The target is the ribonuclease P protein component from Lentisphaerota: MVLHCRMSETRTRYRRGRNPAFGKSARLTCQKNLQLVKSQGQKRSGRLCLVLVLKTPPDQQRRVAFLISRRYALSAVLRNRARRLFREAFRQLYAQLPPLWLLMIPRQRMKHCKLPELLEELRGLLADELSRHSS

The starting binder is a nanobody: QVQLQESGGGLVQAGGSLRLSCAASGRTDGIIWMGWFRQAPGTEREFVAAILLKYGIPYYADSVKGRFTISIDKAKNTVYLQMNSLKPEDTAVYYCAADRPISKSTTKRYWGQGTQVTVSS

The site of interest on the target includes a helical stretch from Lys32 to Gln40, a strand and loop running from Val53 to Gln60, Trp101, and residues near the N-terminus. Numbering is sequential along each chain and follows no antibody scheme. Nothing here has been assayed: the structures and all effects on binding are a model's predictions. Each design is made from the best so far, called the parent, and compared with it.

## Design 1: positions 52, 58 and 105

The edits are leucine 52 to tyrosine and proline 58 to lysine in CDR2, with serine 105 to arginine in CDR3. The starting nanobody has no reliable placement on the target, so the old residues have no assignable partners. The design is predicted to bind worse. It cannot be placed either, and no edit can be singled out.

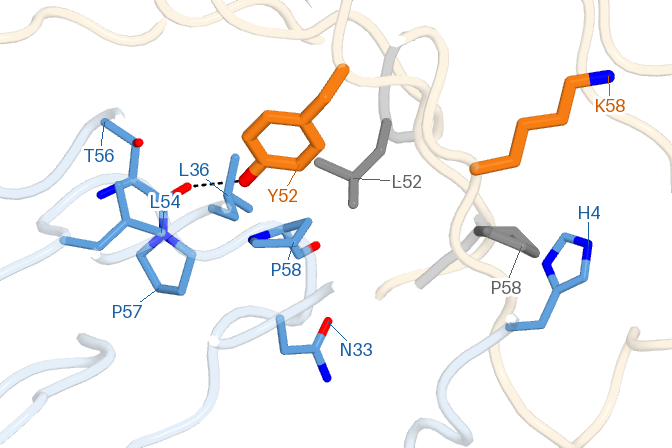
Leucine 52 to tyrosine and proline 58 to lysine, with old side chains gray, new ones orange, and target residues including Leu36 and Pro58 blue. In every panel, a dashed line is a polar contact in that particular model; the description keeps to bonds found in a majority of the models.

## Design 2: position 99

Changing aspartate 99 to phenylalanine trades a CDR3 charge for an aromatic ring. The result is predicted to bind more weakly, and its docking is too uncertain to say why.

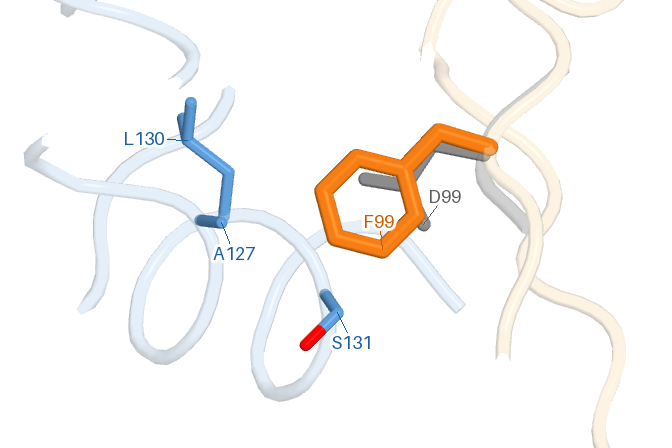
Aspartate 99 to phenylalanine, with the old binder laid onto the new pose and target Ala127, Leu130 and Ser131 drawn.

## Design 3: position 50

Alanine 50 to valine adds a little branched bulk at the start of CDR2. This design is predicted to bind worse, with no dependable interface to interpret.

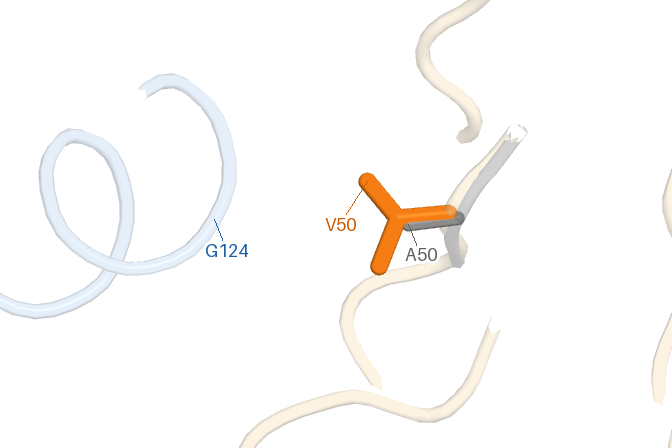
Alanine 50 to valine beside target Gly124, with the old binder superimposed on the new pose.

## Design 4: position 99

Aspartate 99 to glutamate keeps the charge and extends its reach. The nanobody is predicted to bind more weakly and remains unplaced. Charge alone apparently does not make glutamate a substitute here.

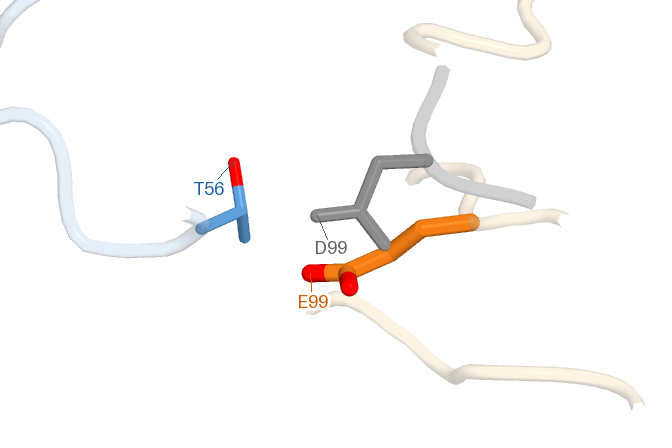
Aspartate 99 to glutamate, shown with target Thr56.

## Design 5: position 52

Leucine 52 to phenylalanine keeps the side chain hydrophobic but makes it larger and flatter. This version is predicted to bind worse. Shape may matter here, though there is no trustworthy complex to check that against.

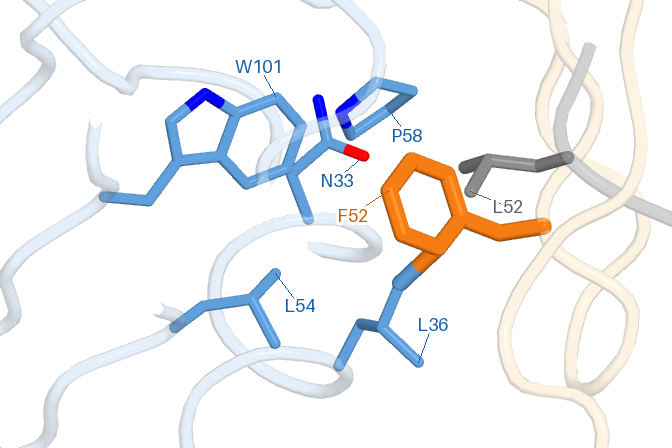
Leucine 52 to phenylalanine among target Asn33, Leu36, Leu54, Pro58 and Trp101.

## Design 6: positions 52, 59 and 107

This design combines leucine 52 to methionine, tyrosine 59 to lysine and threonine 107 to isoleucine. It is predicted to bind more weakly, so the starting sequence remains the parent. The binding mode is unresolved, and the edits' effects cannot be separated.

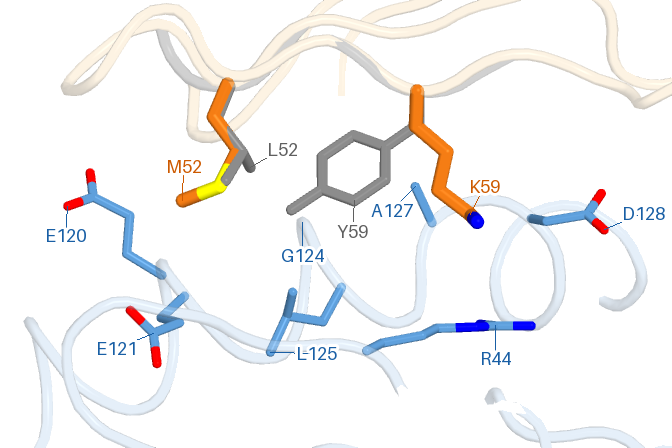
Tyrosine 59 to lysine and leucine 52 to methionine, with the old binder laid onto the new pose near target Arg44, Glu120, Glu121 and Asp128.

## Design 7: position 105

Serine 105 to glycine removes a side chain from CDR3. The design is predicted to bind far better and becomes the parent. The nanobody now settles into a definite position, with Gly105 grazing target Gln40, Gly41 and Gln42. Such light contact hardly explains so large a gain. More likely, glycine's small size and backbone freedom let the loop lie close against the target.

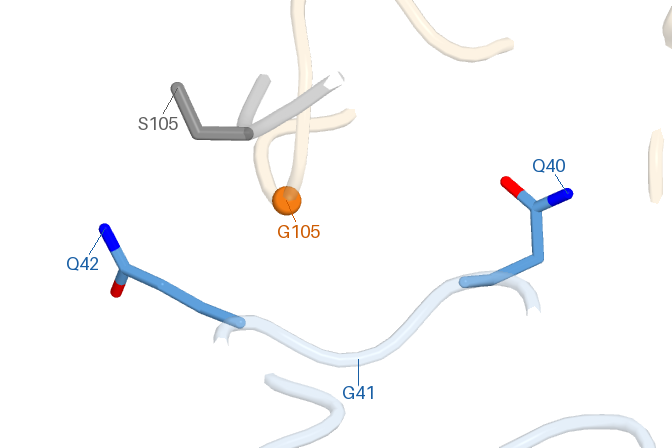
Serine 105 to glycine beside target Gln40, Gly41 and Gln42.

## Design 8: position 29

Aspartate 29 to phenylalanine alters a CDR1 residue with no lasting contact with the target. Predicted binding is essentially unchanged, and the parent stays. The ring finds no partner either, so this position probably lies outside the interface.

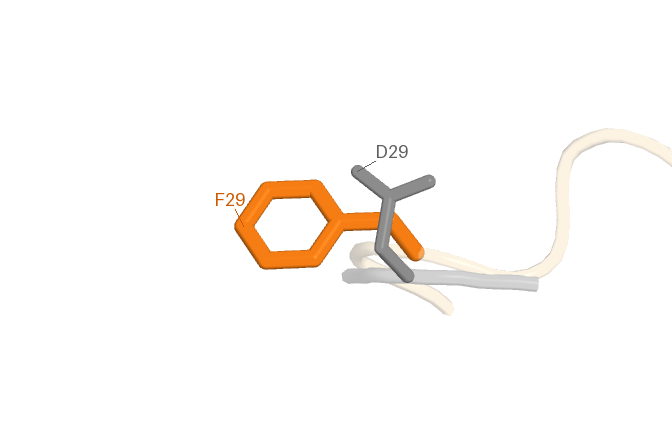
Aspartate 29 to phenylalanine, with no target residue near enough to draw.

## Design 9: position 33

The edit is tryptophan 33 to arginine, in CDR1. In the parent, the indole rests on target Pro58 and hydrogen-bonds to the backbone of target Thr56. The design is predicted to bind far more weakly. It no longer docks reliably, perhaps because a flexible, charged side chain is a poor cover for the nonpolar proline ring.

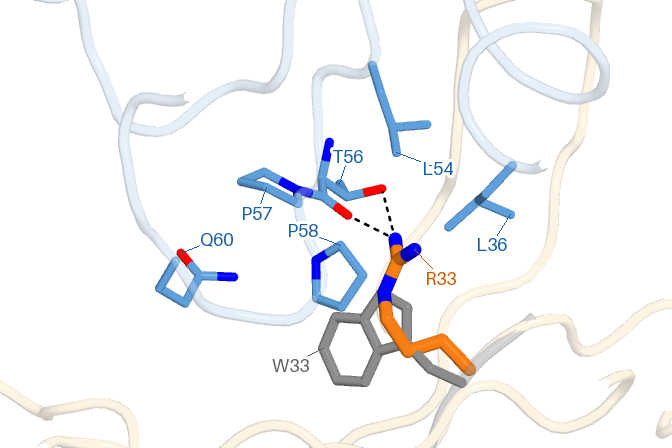
Tryptophan 33 to arginine, with target residues including Thr56, Pro57 and Pro58.

## Design 10: positions 52, 58 and 59

CDR2 receives leucine 52 to phenylalanine, proline 58 to leucine and tyrosine 59 to threonine. The parent's Leu52 lies against target Leu36 and Pro58, while its own Pro58 brushes target Cys5. Its Tyr59 contacts target Met7, Asn33, Pro58, Asp59 and Trp101, and hydrogen-bonds to that asparagine. The combination is predicted to bind far worse, and its placement becomes uncertain. Losing the tyrosine's broad surface is a plausible cause, but the other edits may share the blame.

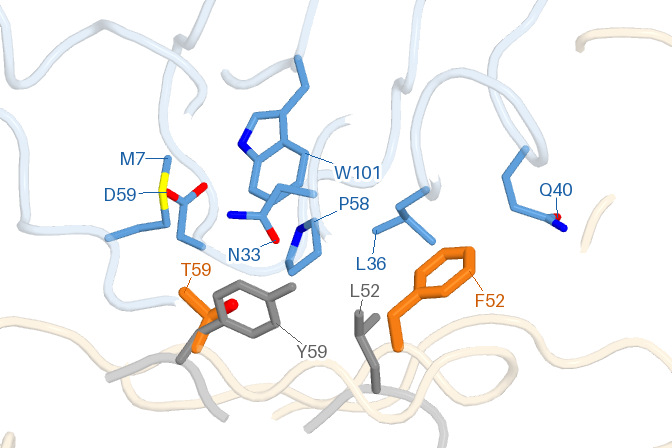
Tyrosine 59 to threonine and leucine 52 to phenylalanine, with target residues including Asn33, Leu36, Pro58 and Trp101.

## Design 11: position 56

Glycine 56 to methionine adds a side chain at a CDR2 position that makes no consistent target contact. This nanobody is predicted to bind much more weakly. The methionine just reaches target Val2, while binder Leu52 comes away from target Pro58. The loop may depend on glycine for its shape, which would explain why a residue outside the contact surface matters.

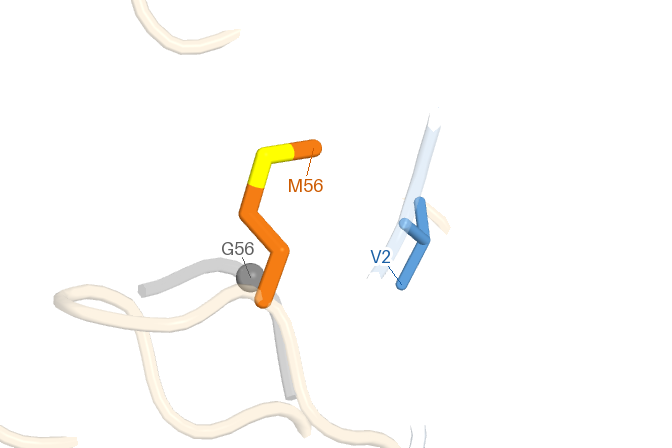
Glycine 56 to methionine, shown with target Val2.

## Design 12: position 107

Threonine 107 to leucine replaces a CDR3 residue that hydrogen-bonds to target Thr56. The result is predicted to bind far worse. Leucine only skims target Gln40, Leu54 and Thr56, and a new contact between binder Arg109 and target Thr56 does not compensate. The lost hydroxyl, the added bulk or both are probably responsible.

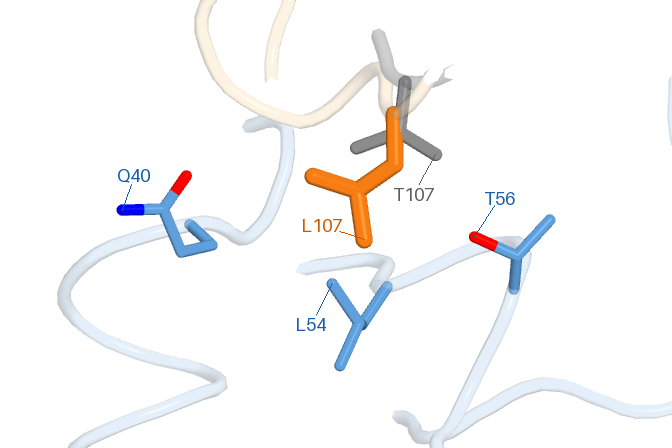
Threonine 107 to leucine near target Gln40, Leu54 and Thr56.

## Design 13: position 107

Threonine 107 to serine removes a methyl group from the same partner of target Thr56, leaving the hydroxyl. The design is predicted to bind more tightly, and Ser107 joins Gly105 in the parent. The hydrogen bond persists, so the contacts do not explain the gain. A smaller side chain may simply make that bond with less crowding.

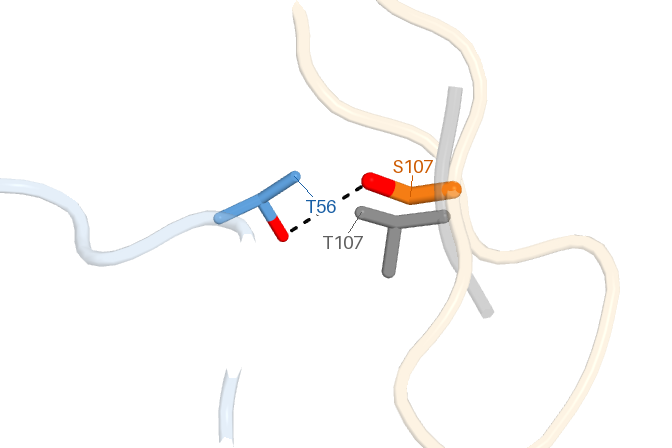
Threonine 107 to serine beside target Thr56.

## Design 14: position 52

Leucine 52 to lysine puts a charge where the parent leans on target Leu36 and Pro58. This design is predicted to bind far more weakly, and no convincing complex emerges. Those nonpolar partners offer an amino group nothing in exchange for its water, which is the likely penalty.

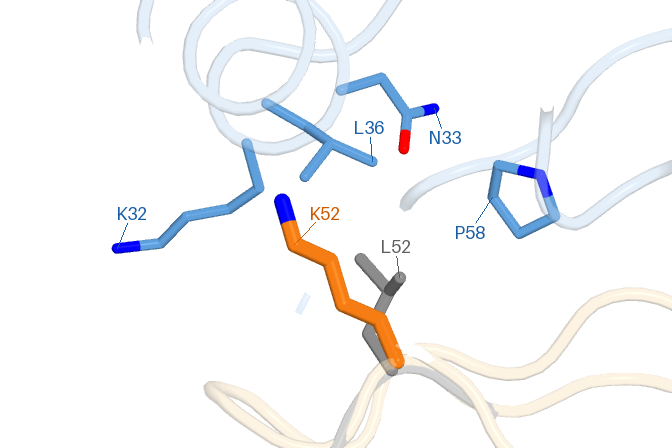
Leucine 52 to lysine, with the variant laid onto the parent's pose near target Lys32, Asn33, Leu36 and Pro58.

## Design 15: positions 33, 99 and 109

The edits are tryptophan 33 to lysine, aspartate 99 to threonine and arginine 109 to isoleucine. In the parent, Trp33 engages target Pro58 and the Thr56 backbone, Asp99 touches and hydrogen-bonds to target Thr56, and Arg109 hydrogen-bonds to target Gln60. The design is predicted to bind much worse and loses its defined orientation. Disturbing so much of the hold on one target loop probably explains this. The lysine recalls the arginine of design 9, though its effect is not isolated here.

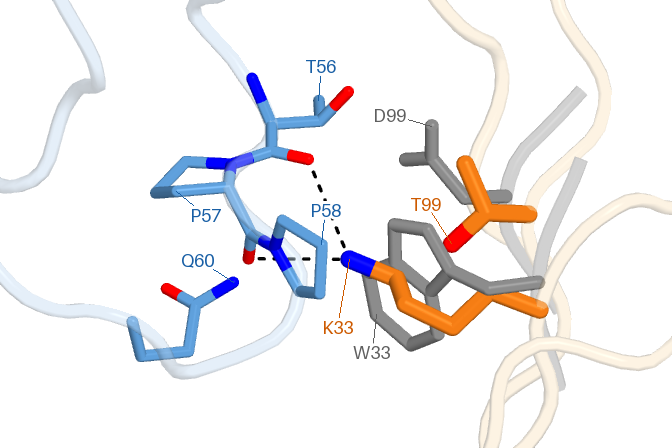
Tryptophan 33 to lysine and aspartate 99 to threonine, with target Thr56, Pro57, Pro58 and Gln60.

## Design 16: position 59

Tyrosine 59 to phenylalanine takes the hydroxyl off the CDR2 residue that hydrogen-bonds to target Asn33 and contacts the surrounding surface. The nanobody is predicted to bind worse. The ring still meets target Asn33, Pro58, Asp59 and Trp101, but the hydrogen bond and the contact with target Met7 are gone. The hydroxyl therefore seems to add something the ring cannot supply.

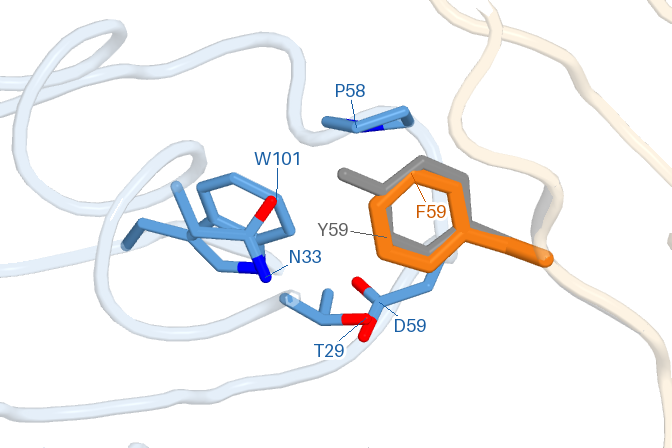
Tyrosine 59 to phenylalanine, with the old binder laid onto the new pose among target Thr29, Asn33, Pro58, Asp59 and Trp101.

## Design 17: positions 33, 57 and 103

Tryptophan 33 to isoleucine comes with isoleucine 57 to valine and serine 103 to arginine. The parent's Trp33 covers target Pro58 and bonds to the Thr56 backbone, Ile57 sits against target Cys5 and Lys32, and Ser103 has no regular partner. The design is predicted to bind better, and all three edits are kept.

Ile33 still covers target Pro58, without the hydrogen bond, and Val57 keeps the same partners. Arg103 lies near target Lys55, a pairing of like charges unlikely to help in itself. Elsewhere in CDR3, Lys104 gains contact with target Gln42, Gly105 bonds backbone to backbone with target Lys55, and Ser107 gains a backbone hydrogen bond to target Thr56. Meanwhile binder Ile32 leaves target Leu36 and Gln40, and Leu52 leaves target Pro58. A closer seating of CDR3 may outweigh those losses, but no individual edit can take the credit.

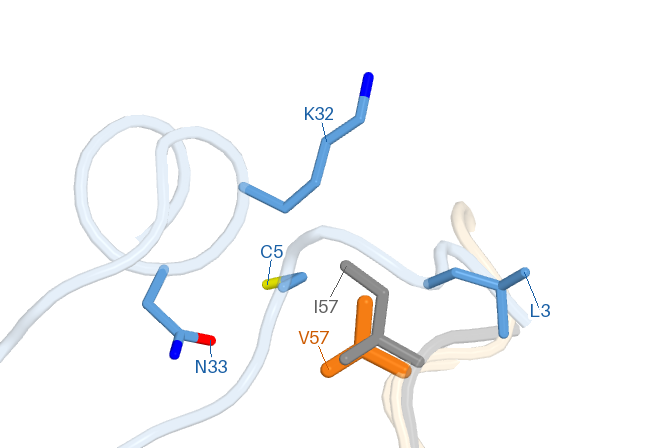
Isoleucine 57 to valine, with target Leu3, Cys5, Lys32 and Asn33.

## What the target wants

Design 17 is the best overall, with this sequence: QVQLQESGGGLVQAGGSLRLSCAASGRTDGIIIMGWFRQAPGTEREFVAAILLKYGVPYYADSVKGRFTISIDKAKNTVYLQMNSLKPEDTAVYYCAADRPIRKGTSKRYWGQGTQVTVSS

It differs from the start at Ile33, Val57, Arg103, Gly105 and Ser107, and is predicted to bind far more tightly, through a confidently modelled interface.

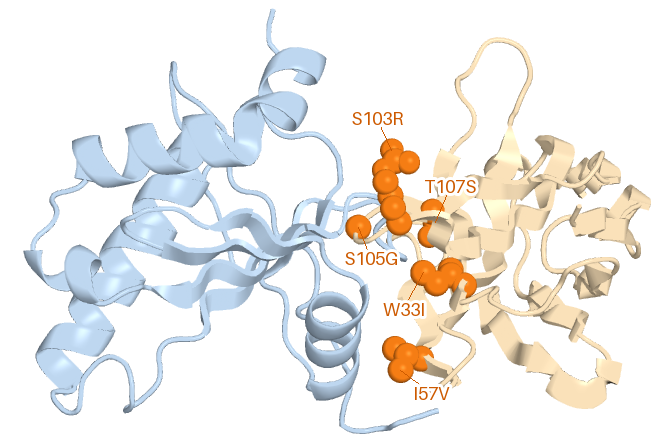
The final complex, with the target pale blue, the binder pale orange, and side chains that differ from the start as orange spheres.

The predictions favor a CDR3 that brings its backbone close to the target. Glycine at 105 gives the largest modelled gain and ends up hydrogen-bonded to the backbones of target Gln40 and Lys55, while Lys104 bonds to the backbone of target Ser39. Position 107, facing target Thr56, does best with a small hydroxyl side chain, serine ahead of threonine.

Alongside that loop, they favor nonpolar side chains at binder 33 over target Pro58, at 52 against target Leu36, and at 57 against target Cys5 and Lys32. Tryptophan or, in combination, isoleucine serves at 33, and no design replacing Leu52 improves on its parent. Binder 59 is best left as tyrosine, with its ring against target Pro58 and Trp101 and its hydroxyl toward target Asn33. Framework Phe37 and Phe47 also contact target Gln60, though no edit tests them.

The predictions argue against positive charge at binder 33 or 52, a bulky hydrophobic residue at 107, and a long side chain in place of Gly56. They also favor leaving Asp99 alone, since every design that changes it is predicted to bind worse.